The starting design was a 119-residue nanobody modelled against a STAS-like domain-containing protein from Pasteurellaceae, where it lay across a largely helical surface.

Target sequence: MNTIIVEDLIGSQIAVSMPLGDKLHEKIIESFSSQEMVELNFINIDTYATPFFNASIGRLLKDYSIIELQEKLKFTNISEGGRNLLNRVIANAIEFYKNPDEIKKYVNELGEV

Starting nanobody sequence: QVQLQESGGGLVQPGGSLRLSCAASGFTFSSYWMSWVRQAPGEGREWVSSISLSGGSTYYADSVKGRFTIARDNVKNTLYLLMDSLKSDDTAVYYCARVLDLGGKKLSWGQGTQVTVSS

Residues are numbered sequentially along each chain, not by an antibody scheme. In CDR1, Y32 hydrogen-bonded to target N87, while W33 bonded to the backbone of target A91 and rested against A91, E95 and I103. CDR2 met target R88, A91, E95 and P100. From CDR3, L100 lay against target I66, I94 and Y106, and L102 against target L69, Q70 and I90, while D101 formed a salt bridge with target R83. Framework residues W47 and W109 extended the interface toward the target's C-terminus.

All structures and outcomes here came from computational prediction, not from an assay. Each step applied one or more swaps to the working design, the best nanobody up to that point.

## Step 1: S31N and S57T

Predicted affinity after S31N in CDR1 and S57T in CDR2 stood above that of the starting design, and both swaps were carried forward. N31 still leaned on target R88, and T57 preserved the hydrogen bond to target E95. Nearby, binder S52 gained its own bond to E95 and binder Y59 reached target N99, although CDR3 lost backbone bonds to target Q70 and R83. Fuller bonding of the E95 carboxylate may have helped, but neither swap could be credited alone.

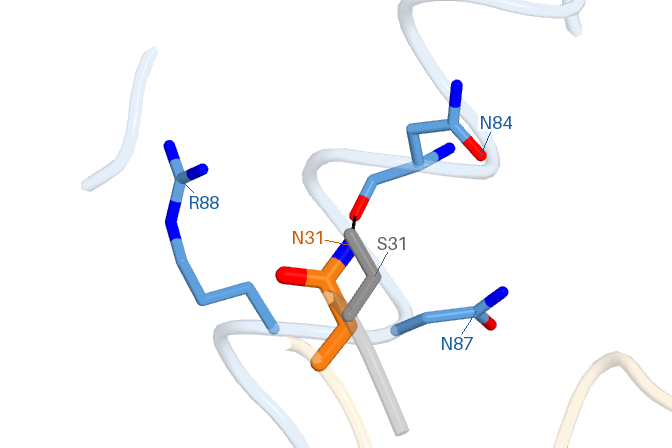
S31N beside target N84, N87 and R88, with the old side chain gray, the new one orange and target residues blue. Dashes in these pictures mark polar contacts in a single prediction; a bond that most other predictions lack is treated as absent in the text.

## Step 2: Y32S and W33Y

With Y32S and W33Y, the nanobody was predicted to bind far worse than the working design. These CDR1 aromatics had hydrogen-bonded to target N87 and A91, and W33 had also covered target I94, E95 and I103. The variant could not be placed reliably, so losing that surface was only a plausible explanation.

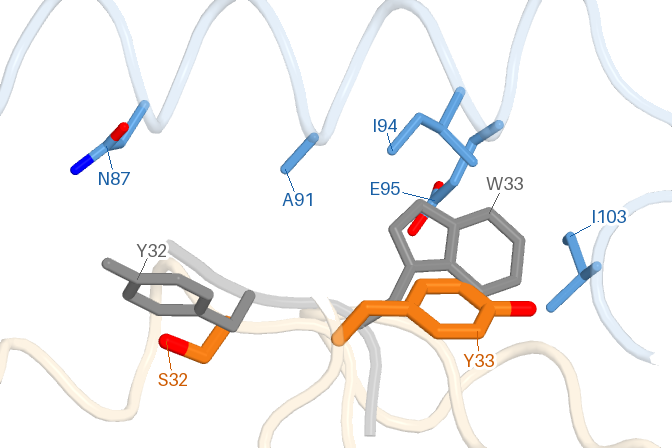
Y32S and W33Y with target N87, A91, I94, E95 and I103.

## Step 3: S50G

The binder with S50G was a far weaker predicted hit than the working design. S50 in CDR2 had only grazed target I103, and the variant had no dependable binding geometry. Contacts did not explain so large a loss, though glycine's flexibility may have loosened the base of the loop.

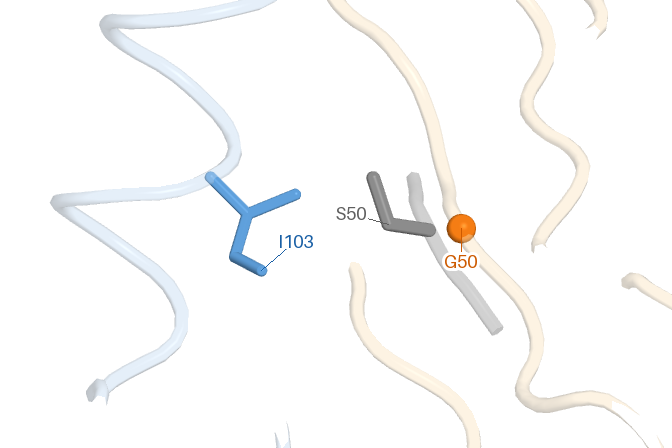
S50G near target I103.

## Step 4: W33Y and L100A

W33Y with L100A gave a far worse predicted binder. In CDR3, L100 had contacted target Q70 and Y106, a reach that alanine's methyl group would struggle to match. With W33 also replaced and no trustworthy complex to inspect, the loss could not be apportioned.

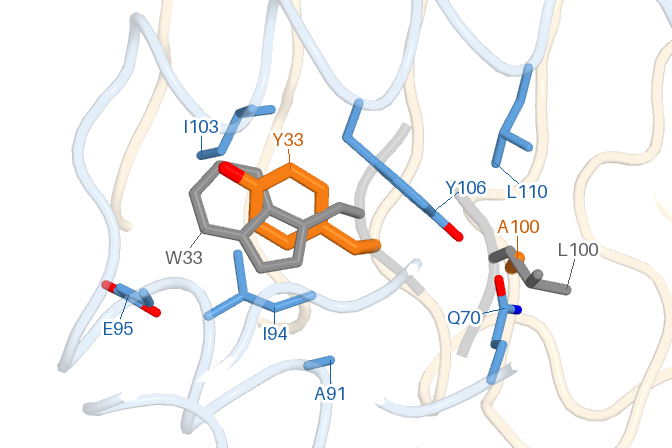
W33Y and L100A among target Q70, A91, I94, E95, I103 and Y106.

## Step 5: N31D, G56A and L100V

Together, N31D, G56A and L100V appeared to compromise predicted binding. Beforehand, N31 had rested on target R88, G56 in CDR2 had brushed target E95, and L100 had met target Q70 and Y106. Aspartate might suit an arginine neighbour, whereas the shorter valine might lose packing, but the variant's placement was too uncertain to check either idea.

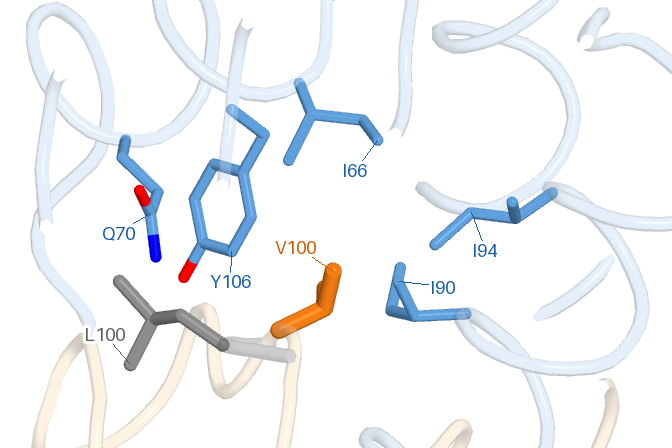
L100V with target I66, Q70, I90, I94 and Y106.

## Step 6: S50E, V99W and G103Y

The computed verdict on S50E, V99W and G103Y was a large loss of binding. S50 had lain at the edge of target I103, V99 against target Y106, and the G103 backbone had bonded to target R83. Every swap added bulk, and one added charge, so crowding was possible, although no reliable arrangement emerged to show it.

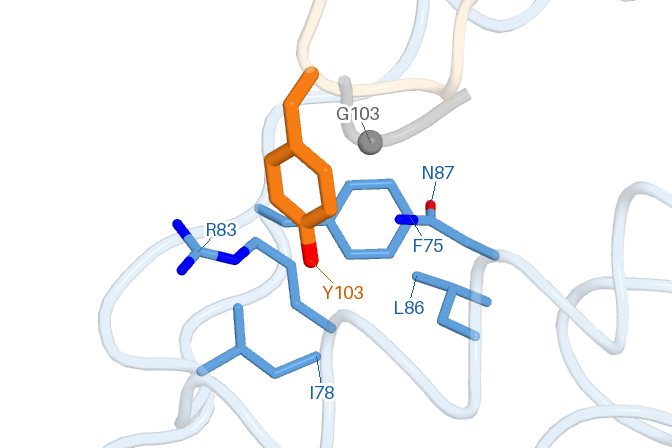
G103Y near target F75, I78, R83, L86 and N87.

## Step 7: W33Y

Predicted affinity after W33Y alone fell far below that of the working design. Tryptophan had combined a hydrogen bond to the target A91 backbone with broad packing across A91, I94, E95 and I103; the tyrosine variant found no convincing fit. Its smaller ring and differently placed donor probably could not reproduce that geometry. This swap could by itself have accounted for steps 2 and 4, leaving the effects of Y32S and L100A unknown.

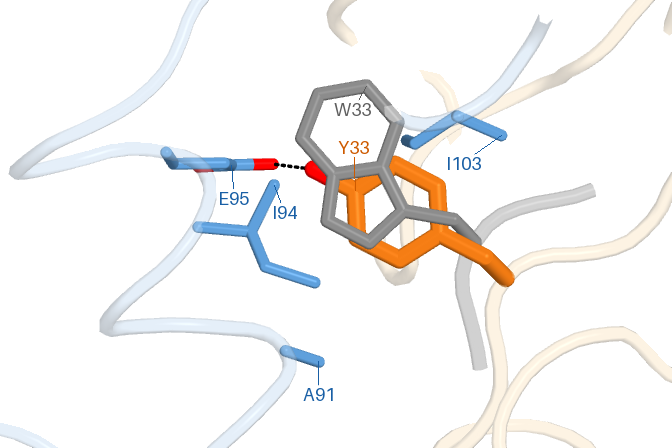
W33Y facing target A91, I94, E95 and I103.

## Step 8: V99I

With V99I in CDR3, the nanobody was expected to bind better, and the swap entered the working design. Isoleucine kept the contact with target Y106 and also reached V107, suggesting that its extra carbon filled hydrophobic space. Elsewhere, the backbone of binder D101 gained a bond to target Q70, while binder G103 lost its bond to target R83.

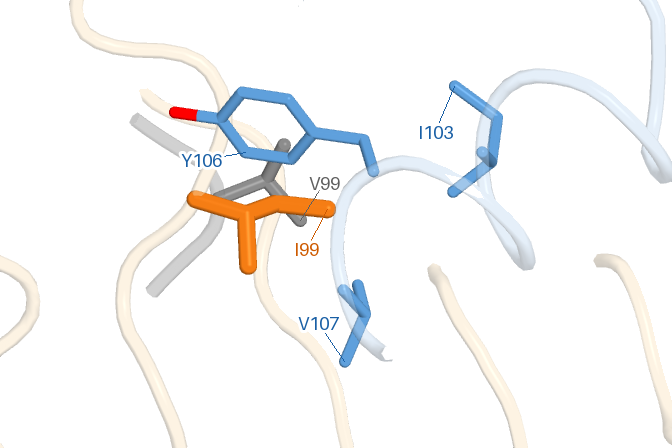
V99I beside target I103, Y106 and V107.

## Step 9: L102M

The binder with L102M was a comparable predicted hit to the working design, so leucine stayed. Methionine occupied the same patch of target L69, Q70 and I90, while its backbone hydrogen bond moved from target R83 to N87. This CDR3 position seemed to accept either hydrophobic chain.

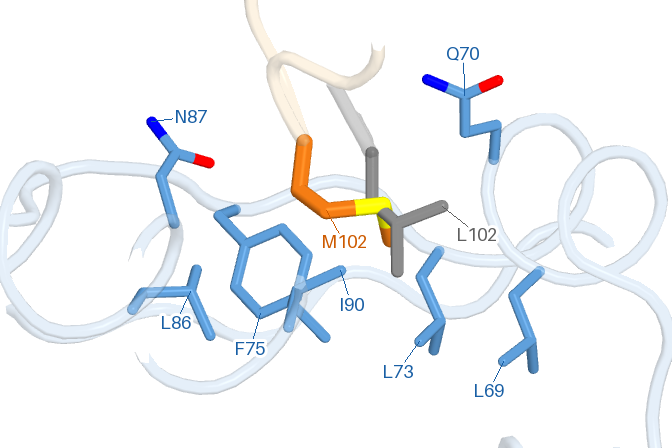
L102M among target L69, Q70, F75, N87 and I90.

## Step 10: I99M

I99M brought essentially no change in predicted binding and was not retained. Methionine held on to target Y106 but exchanged target V107 for I103, apparently an even trade between nonpolar contacts.

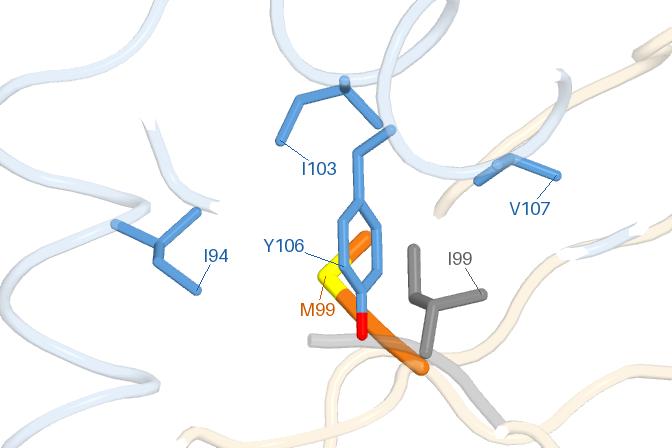
I99M with target I94, I103, Y106 and V107.

## Step 11: N31Y and G104N

N31Y with G104N appeared neutral in the prediction, and neither was kept. Y31 maintained packing and hydrogen bonding with target R88, but lay against target N84 instead of bonding to its backbone. Binder position 104, previously without a steady partner, gained a backbone bond to target Q70, with no evident net benefit.

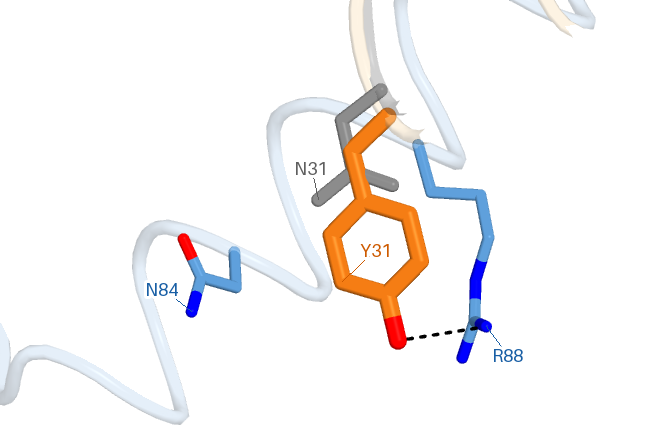
N31Y beside target N84 and R88.

## Step 12: W33N

The binding prediction for W33N was a loss. Asparagine preserved the hydrogen bond and contact with target A91 but no longer covered I94 or E95, and binder S52 lost its bond to target E95. The A91 bond therefore seemed insufficient without the indole's broad face. Tyrosine had cost more despite being larger than asparagine, albeit in an earlier working design, so geometry probably mattered as well as size.

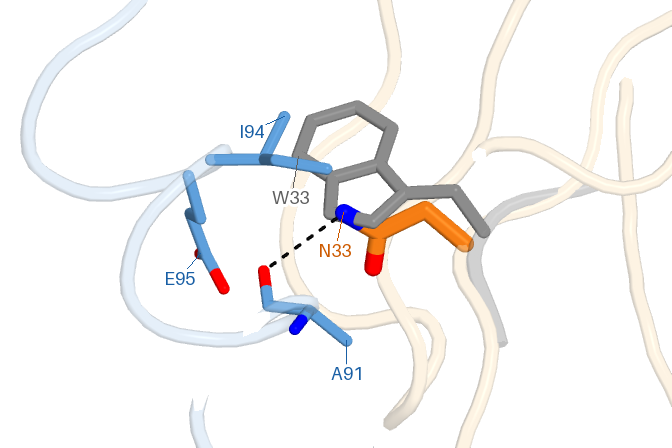
W33N facing target A91, I94 and E95.

## Step 13: L100F

Modelled affinity after L100F rose above that of the working design, and phenylalanine was adopted. Its partners matched leucine's: target I66, I94, I103 and Y106, including a backbone bond to Y106. The larger ring plausibly filled this hydrophobic pocket more completely. Binder W33 also recovered contact with target I103.

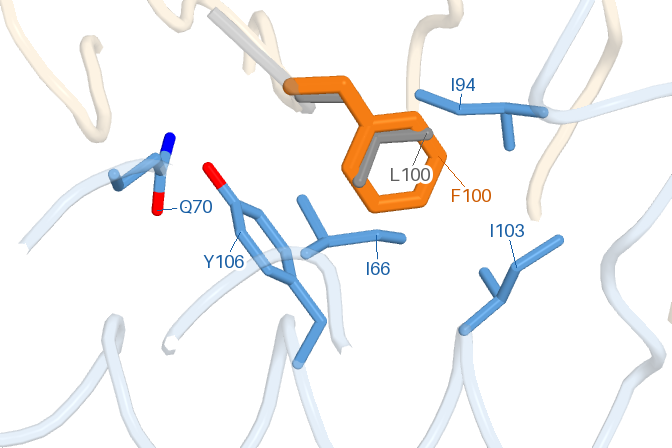
L100F among target I66, Q70, I94, I103 and Y106.

## Step 14: G103N

With G103N, the nanobody was predicted to bind about equally well, so glycine remained. The asparagine only skimmed target F75 and R83. Changes along CDR3 may have cancelled out: G104 gained a backbone bond to target Q70 and L107 reached target V107 and G111, while binder K106 released target Q70 and Y106.

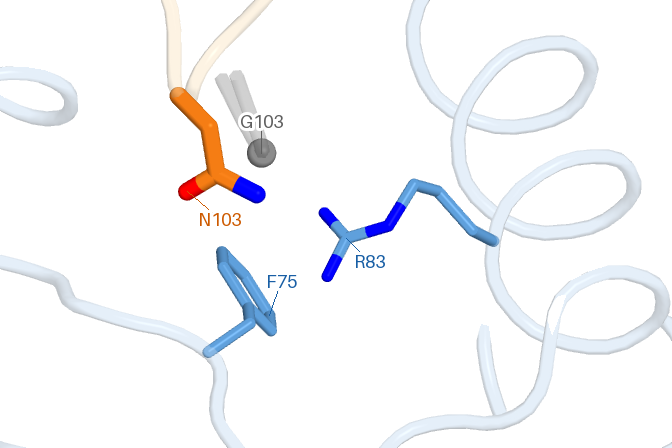
G103N near target F75 and R83.

## Step 15: L102Q

The binder with L102Q was a weaker predicted hit and was set aside. Glutamine kept target I90 and touched F75, but lost L69 and Q70. Since the similarly sized methionine had been tolerated, the likely problem was a polar amide in a mostly nonpolar site.

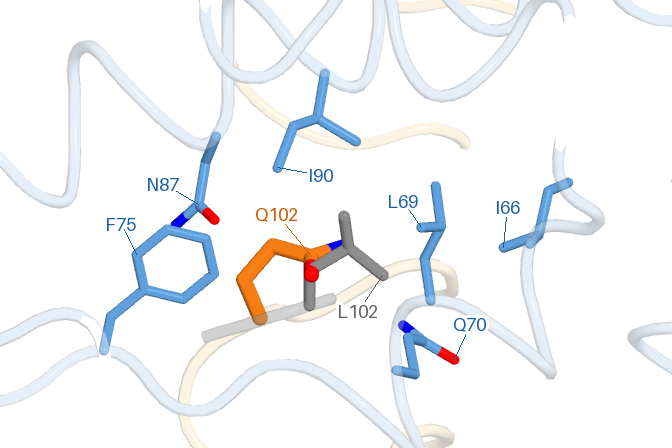
L102Q among target L69, Q70, F75 and I90.

## Step 16: S30N, L53I and G103N

S30N, L53I and G103N gave a better predicted binder, and all three were carried forward. N30 in CDR1 made a new, glancing contact with target R88. In CDR2, I53 kept target A91 and traded N92 for R88. Binder N103 now lay against target F75 and hydrogen-bonded to its backbone. Because G103N alone had been neutral, the gain presumably required at least one of the other swaps, though their shares were unresolved.

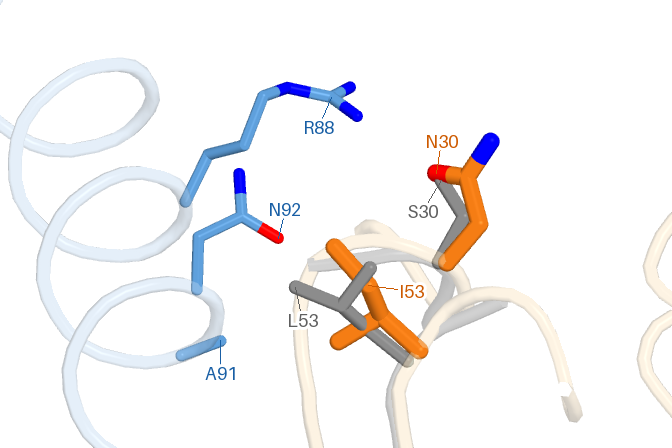
L53I and S30N with target R88, A91 and N92.

## Step 17: G104V

G104V appeared to boost predicted binding and joined the working design. Both residues made the same backbone bond to target Q70, so their contacts did not explain the gain. Branched valine may have restrained CDR3 in a suitable shape, more so than the asparagine tried alongside N31Y.

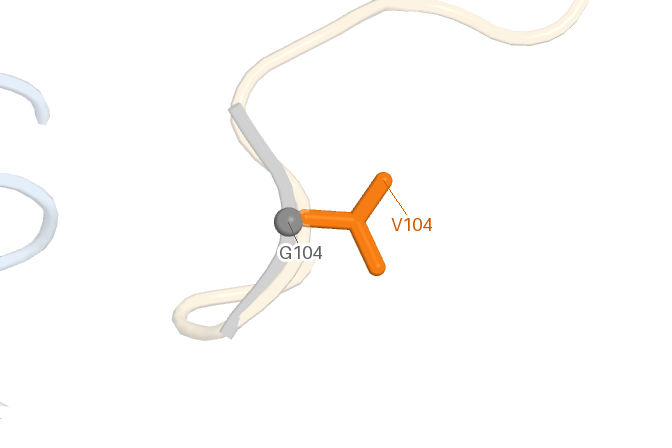
G104V, with no target residue near enough to be drawn.

## The resulting design

The design from step 17 was the best overall and was predicted to bind far better than the start, with a confidently modelled interface. It carried S30N, S31N, L53I, S57T, V99I, L100F, G103N and G104V.

Final sequence: QVQLQESGGGLVQPGGSLRLSCAASGFTFNNYWMSWVRQAPGEGREWVSSISISGGTTYYADSVKGRFTIARDNVKNTLYLLMDSLKSDDTAVYYCARIFDLNVKKLSWGQGTQVTVSS

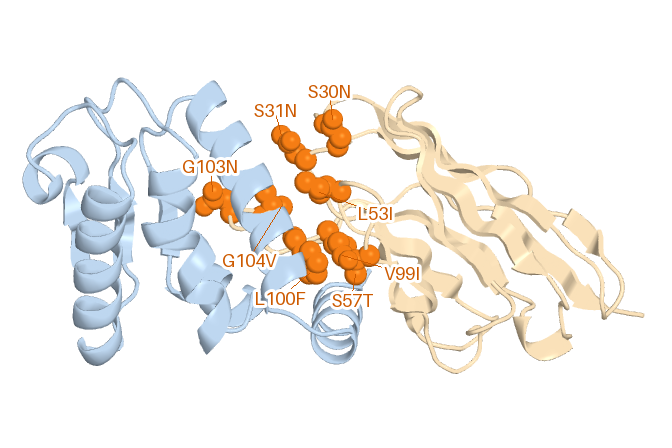
The final complex, with the target pale blue, the binder pale orange and side chains that differ from the start as orange spheres.

The predictions favored a hydrophobic centre. On the binder, this meant tryptophan at 33 to bond to target A91 while covering its helix, isoleucine or methionine at 99 against target Y106, phenylalanine at 100 in the adjoining pocket, and leucine or methionine at 102 against target L69 and I90.

Around that centre, the favored design supplied polar partners: N31 for target R88, Y32 for target N87, the hydroxyls of S52 and T57 for target E95, N103 for target R83, and K105 for target E71. The CDR3 backbone bonded to target Q70, with valine preferred over glycine at binder position 104.

The predictions argued against tyrosine or asparagine at binder position 33, glycine at 50 and a polar amide at 102. Smaller residues at 100 and bulky aromatics at 99 or 103 fared poorly only in combinations, so they remained suspect rather than excluded. Overall, the modelled target rewarded modest additions of hydrophobic bulk in CDR3 with W33 left intact.